# Fitting a minibinder to an acidic face of VapC

A protein surface that mixes carboxylates, hydrophobic side chains and exposed backbone is an awkward thing to cover. Its polar groups are already well served by water, so a binder that buries the greasy patches must also replace the hydrogen bonds it displaces. That is the problem posed by this site on the bacterial ribonuclease VapC, approached here with a helical minibinder of 67 residues.

Target sequence: MSIPSRCVVDASVGIKLIVCEDLSDQATELLSDPHVALDVPDLFFVECANVLWKKVRRGEYLADDAVGDLADLRDIEPSIVSTADLVERAFLIANAEDISAYDACYVALADSLAVPLVTADDRLAAKLAGTGHRVLTLGEM

Starting binder: MTADELIAKIEGAKNLKEFLKLHNKYSAQTIKDFVQAKDKEQQKALRQVLIKLRVYGQQVLAEAANQ

Every structure and every change in binding described here is computed, not measured. Each step makes one or more substitutions in the current lead, the best design up to that point.

## 1. F34H

With F34H, the binder is predicted to bind about as well as before. Phe34, on the binder's second helix, rests against the target's Cys20 and Thr28. Histidine only grazes target Leu17 and Thr28, and binder Lys40 loses its hold on target Tyr61. The thinner contacts do not explain the even result. The starting design remains the current lead.

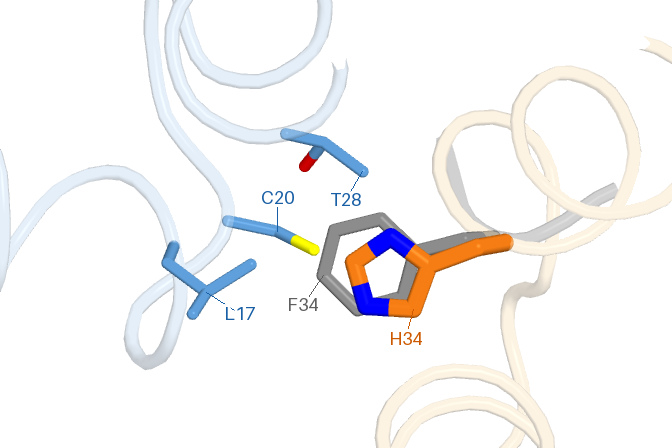
F34H beside target Leu17, Cys20 and Thr28, with the old side chain in gray, the new one in orange and target residues in blue. In every panel, a dashed line is a polar contact in that particular model; the text goes by what most predictions agree on, which may be fewer bonds.

## 2. I31L, R47S, Q48Y and R54E

Should I31L, R47S, Q48Y and R54E be adopted, the target is expected to be held far more weakly. In the current lead, Arg47 forms salt bridges with target Asp69 and Asp72, Gln48 hydrogen-bonds to that same Asp72, and Arg54 bonds to the target backbone at Asp33 and Val36. Binder Ile31 lies against target Thr28 and Glu29.

The variant cannot be placed reliably and is dropped. Removing two arginines and adding a carboxylate plausibly suits an acidic surface poorly, though no single substitution can be blamed.

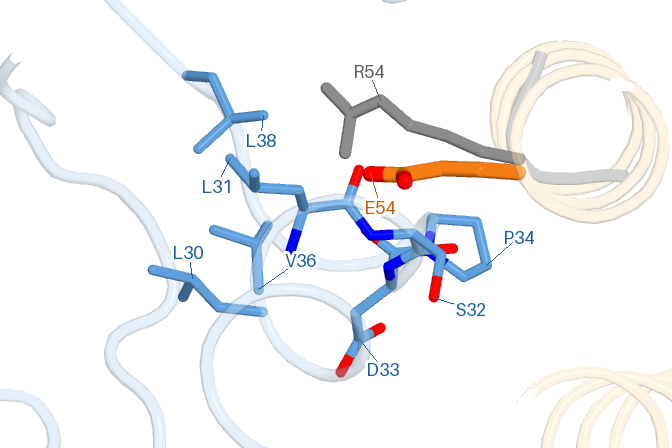
R54E laid onto the earlier design's pose, near target Ser32, Asp33, Val36 and Leu38.

## 3. L20H, Q48N, I51K and R54Y

Compared with the current lead, the variant carrying L20H, Q48N, I51K and R54Y has far worse predicted binding. Its position on the target is uncertain, so only the old contacts can guide us. Binder Leu20 meets target His35, while binder Ile51 fits against target Asp72, Asp75 and Ile76. Lysine might seem a natural partner for those aspartates, but any benefit is lost in a set that also shortens binder Gln48 and removes Arg54.

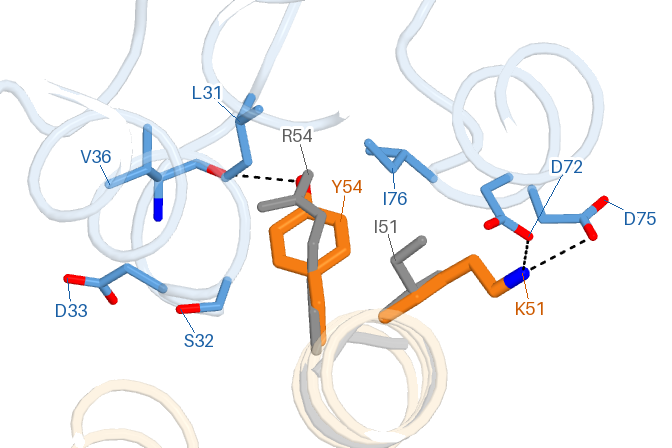
R54Y and I51K with target Ser32, Asp33, Val36, Asp72, Asp75 and Ile76.

## 4. L20I, F34L, K44E and R47G

There is reason to expect that L20I, F34L, K44E and R47G together make binding much weaker. No dependable complex emerges. Glycine cannot reproduce binder Arg47's salt bridges or its packing against target Leu17 and Ile18, and K44E puts a negative charge near target Asp72. Poorer charge matching is a likely contributor, and the set is discarded.

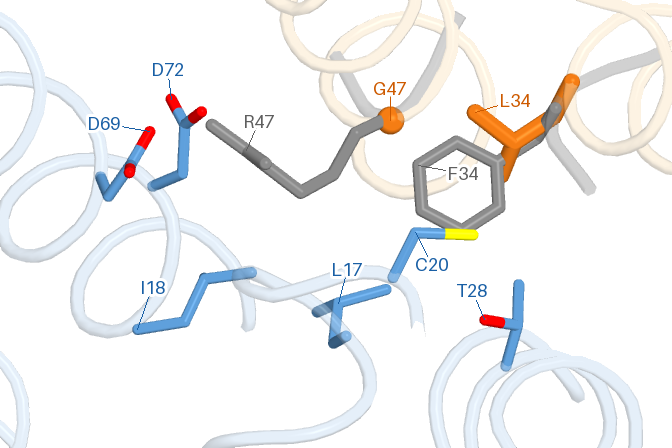
R47G and F34L laid onto the earlier design's pose, with target Leu17, Ile18, Cys20, Thr28, Asp69 and Asp72.

## 5. R54I

R54I alone greatly weakens predicted binding. Arg54, on the binder's third helix, lies along target Ser32, Leu38 and Ile76 while hydrogen-bonding to the backbone of the loop residues Asp33 and Val36. Isoleucine touches target Leu31 and Ser32, but its side chain cannot donate hydrogen bonds. Binder Lys40, Gln48 and Ile51 lose contacts too. This suggests that the loop needs arginine's long reach and polar tip, and Arg54 stays.

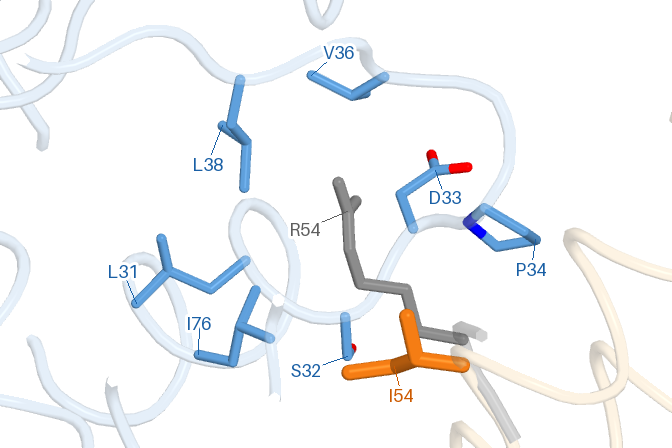
R54I among target Leu31, Ser32, Asp33, Val36, Leu38 and Ile76.

## 6. H23M

Carrying H23M, the binder is expected to engage the target much as before. Methionine leans on target Pro34 just as histidine does, and binder Val35 picks up a contact with target Ser24. The proline ring apparently accepts different kinds of neighbor here. The current lead is unchanged.

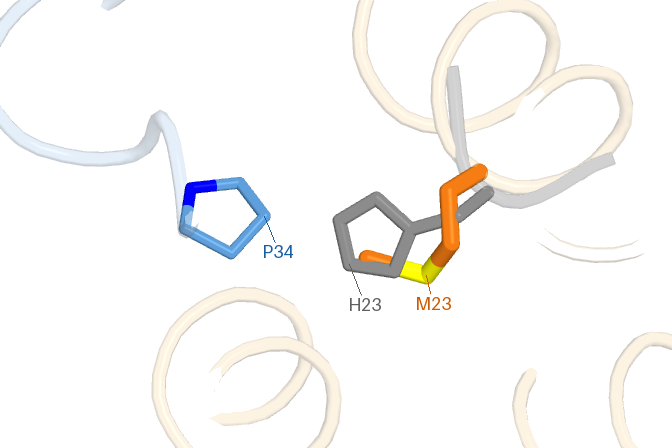
H23M next to target Pro34.

## 7. F34I

If F34I is adopted, the modelled hold on the target becomes weaker. Isoleucine gives up the ring's contact with target Cys20 and scarcely reaches Thr28, while binder Val35 comes away from target Asp25. New polar contacts from binder Lys44 to target Asp65 and Asp69 do not compensate. Since histidine is tolerated here, a flat ring may fit better than a branched chain. The substitution is not kept.

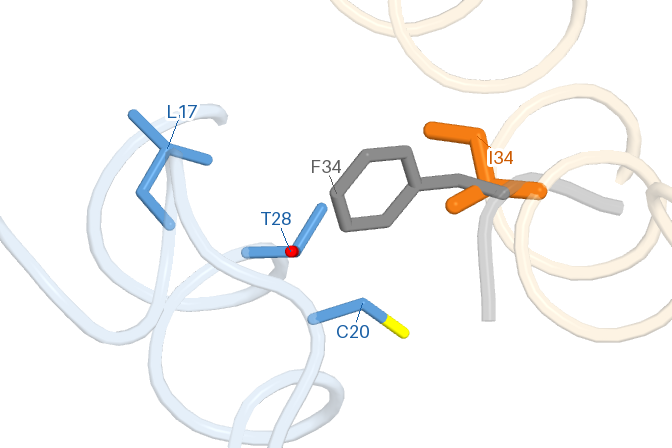
F34I with target Leu17, Cys20 and Thr28.

## 8. L61V

Set against the current lead, L61V is computed to bind worse. Binder Leu61 covers target Pro34 and His35, whereas the shorter valine reaches only His35. Uncovering the proline probably costs more than binder Arg54 recovers through a new hydrogen bond to the backbone of target Leu31. Leucine stays.

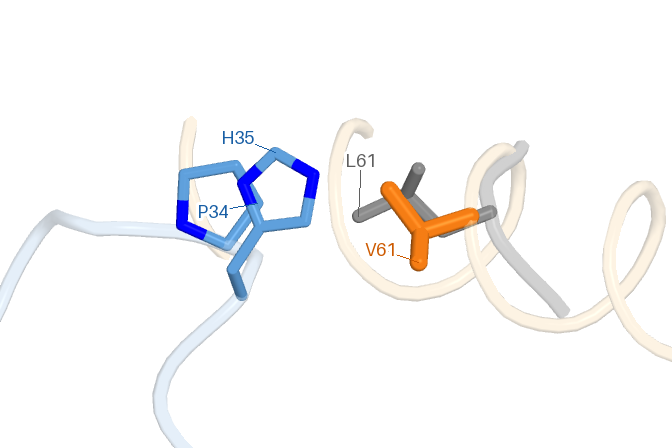
L61V facing target Pro34 and His35.

## 9. R47W

R47W can be expected to make binding weaker. Tryptophan finds plenty to lie against, namely target Leu17, Leu31, Asp72 and Ile76, but it forfeits arginine's salt bridges. Binder Gln48 also lets go of target Asp72, although binder Gln43 and Lys44 gain polar contacts. Hydrophobic bulk seems an incomplete replacement for a well-placed charge, and Arg47 is retained.

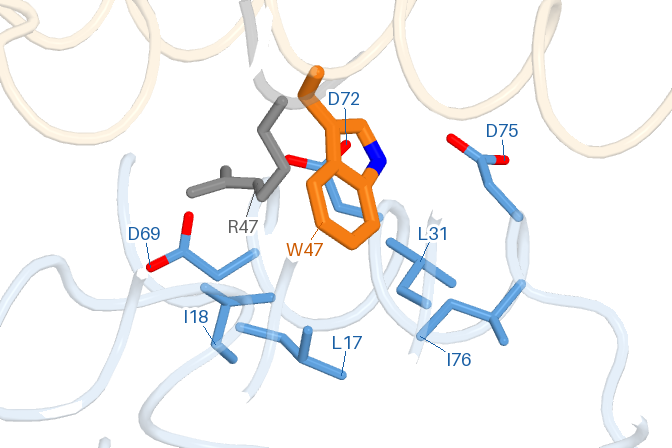
R47W among target Leu17, Leu31, Asp69, Asp72 and Ile76.

## 10. K40R

K40R in the binder leaves predicted binding about as it is. Lysine touches and hydrogen-bonds to target Tyr61, while arginine instead forms salt bridges with target Asp65 and Asp69. This looks like an even trade between polar partners, so the current lead keeps its lysine.

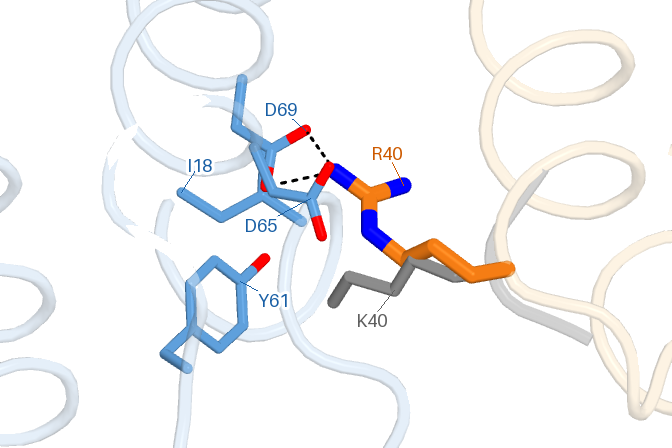
K40R with target Ile18, Tyr61, Asp65 and Asp69.

## 11. L50E

With L50E, the binder is predicted to bind far less readily. Binder Leu50 sits against target Ser32. Glutamate keeps that contact, adds a hydrogen bond to it and reaches target Thr28, while binder Gln48 loses some packing. These contacts hardly explain so large a loss. A possible cause is the cost of stripping water from a carboxylate beside an already acidic surface. Leu50 stays.

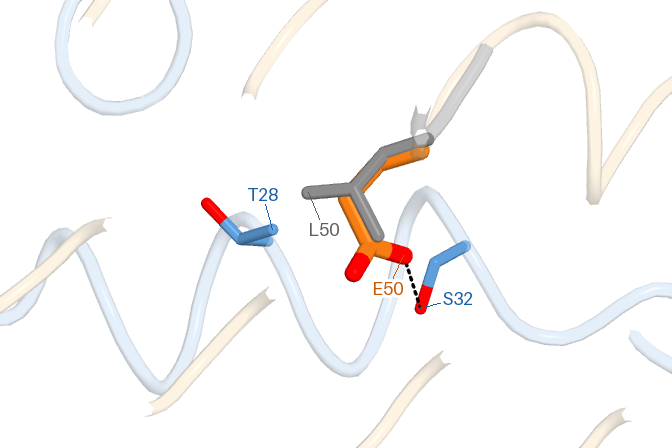
L50E beside target Thr28 and Ser32.

## 12. E11Q, H23K, F34Y and K44N

Should E11Q, H23K, F34Y and K44N be adopted, the target is predicted to be held more tightly. Binder Tyr34 preserves the ring's packing against target Cys20 and Thr28 and adds a hydrogen bond to the backbone of Leu17. Binder Lys23 still meets target Pro34, now joined by binder Phe19. The binder's Asn44 only brushes target Asp69, and its Gln11 makes no lasting contact.

The new hydrogen bond is an appealing explanation, but the four substitutions arrive together and their effects cannot be separated. Despite some lost packing at binder Lys40, Gln48 and Ile51, this variant becomes the current lead.

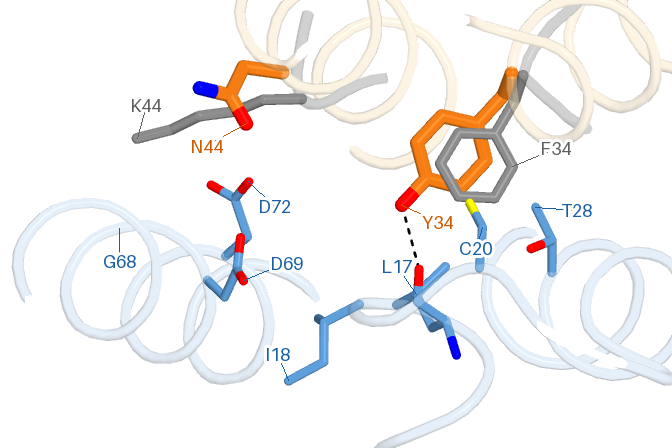
F34Y and K44N with target Leu17, Cys20, Thr28, Asp69 and Asp72.

## 13. I51M

Judged against the new lead, I51M has far worse computed binding. Binder Ile51 nestles against target Asp72 and Asp75, and with methionine there is no trustworthy arrangement to inspect. Both residues are hydrophobic, so the compact, branched shape of isoleucine may be what matters. It is kept.

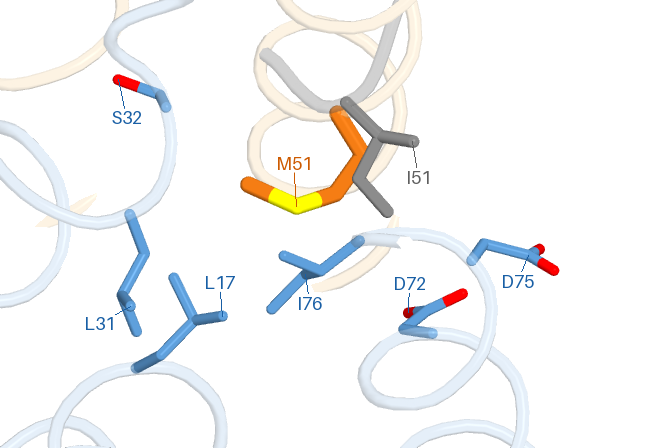
I51M near target Asp72, Asp75 and Ile76.

## 14. V55Y

There is reason to expect that V55Y makes binding much weaker. The binder's small Val55 rests on target Glu77. A tyrosine ring may be too large for that space, although the variant's placement is too uncertain to show a clash. Valine stays.

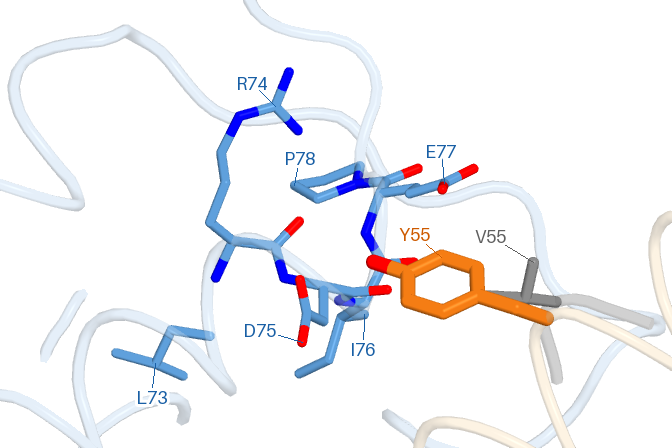
V55Y laid onto the earlier design's pose, beside target Leu73 through Pro78.

## 15. Y34H

Y34H in the binder strengthens predicted binding. Histidine keeps the hydrogen bond to the backbone of target Leu17 and shifts its packing from Cys20 and Thr28 onto Leu17 itself. Binder Lys40 and Arg47 gain hydrogen bonds to the target backbone at Ile18 and Leu17, respectively, and binder Leu53 meets target Pro34. This variant becomes the current lead.

In step 1, histidine at this position makes no such bond and brings no predicted gain. The two designs differ only by E11Q, H23K and K44N, so its value appears to depend on the surrounding sequence.

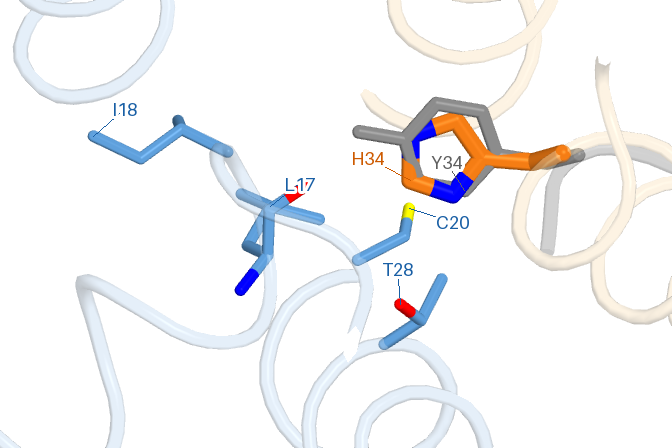
Y34H with target Leu17, Ile18, Cys20 and Thr28.

## 16. V35I, L50F, I51F and L53E

Given V35I, L50F, I51F and L53E, the binder is expected to bind far less readily. In the current lead, Val35 touches target Ser24 and Asp25, and the binder's Leu50, Ile51 and Leu53 supply aliphatic packing along the third helix. The variant finds no convincing fit and is set aside. Crowding from three larger side chains, the added negative charge, or both could be responsible.

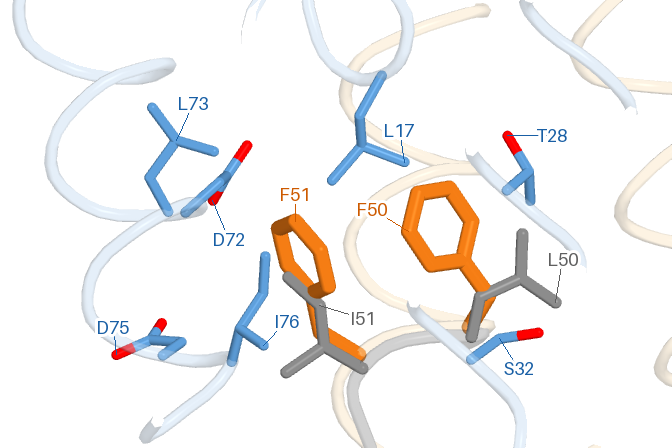
I51F and L50F with target Thr28, Ser32, Asp72, Asp75 and Ile76.

## 17. Q58G

If Q58G is adopted, the predicted grip on the target is far weaker. Binder Gln58 lies against target Pro34, which glycine hardly reaches. Binder Leu53 also leaves that proline, and binder Gln48 loses a hydrogen bond to target Asp75. Glycine tends to destabilize helices, which may compound the lost packing. Gln58 is retained.

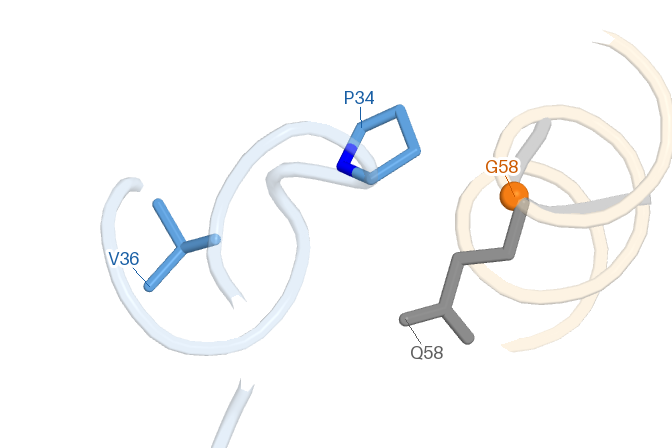
Q58G near target Pro34 and Val36.

## 18. L20Q, V35Q, V55F and Q58V

Beside the current lead, the variant with L20Q, V35Q, V55F and Q58V is computed to bind far worse. The substituted positions keep most of their partners, and binder Gln35 even hydrogen-bonds to target Asp25, though it leaves Ser24. Elsewhere, binder His34 and Leu53 lose their packing against target Leu17 and Pro34, respectively. That hints at a disturbed fit but does not fully explain the size of the drop. The set is dropped.

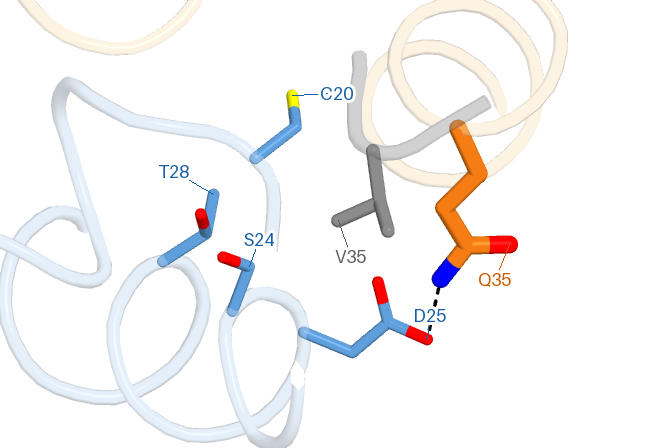
V35Q with target Cys20, Ser24, Asp25 and Thr28.

## 19. K23M, N44L, R47H and R54L

Together, K23M, N44L, R47H and R54L greatly weaken predicted binding. The complex is too uncertain for new contacts to be read. Methionine at binder position 23 is tolerated in step 6, so suspicion falls on the loss of both arginines, with their salt bridges and backbone hydrogen bonds. Steps 5 and 9 support that inference, and the current lead stands.

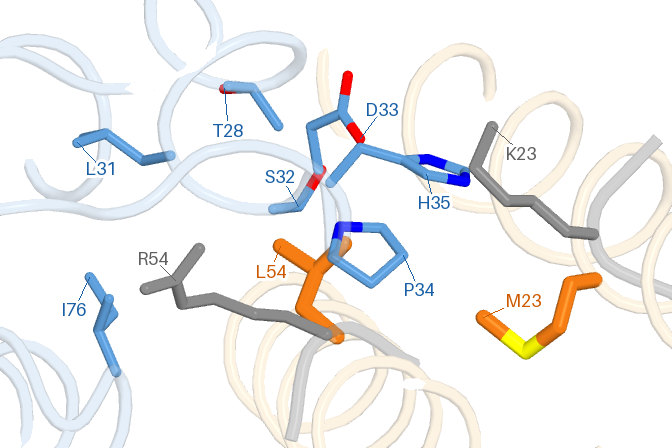
R54L and K23M laid onto the earlier design's pose, with target Ser32, Asp33, Pro34 and Ile76.

## What this target wants

The best design overall comes from step 15. It differs from the start by E11Q, H23K, F34H and K44N, and it is predicted to bind far better, with a confidently modelled interface.

Final binder: MTADELIAKIQGAKNLKEFLKLKNKYSAQTIKDHVQAKDKEQQNALRQVLIKLRVYGQQVLAEAANQ

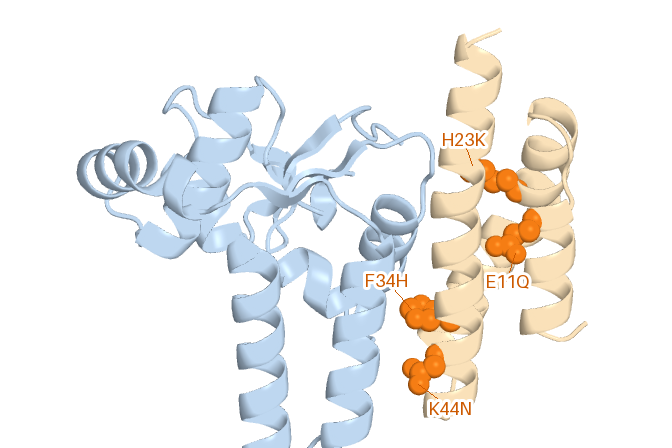
The whole final complex, with the target in pale blue, the binder in pale orange and the side chains that differ from the start as orange spheres.

The predictions favor arginine at binder positions 47 and 54. Arg47 pairs with target Asp69 and Asp72 and bonds to the backbone of Leu17 and Ile18, while Arg54 bonds to the target backbone at Asp33, Val36 and Ile76. At binder position 34 they favor a ring that can hydrogen-bond to target Leu17, with histidine doing best alongside the other retained substitutions. Lysine and arginine serve about equally at binder position 40, and position 23 accepts some variety.

Around these polar anchors, the predictions favor closely fitted aliphatic side chains at binder Leu50, Ile51 and Val55, and enough length at Gln58 and Leu61 to cover target Pro34. They argue against replacing either arginine, placing an acid at position 50, putting longer or bulkier residues at 51 or 55, and trimming the side chains at 58 or 61.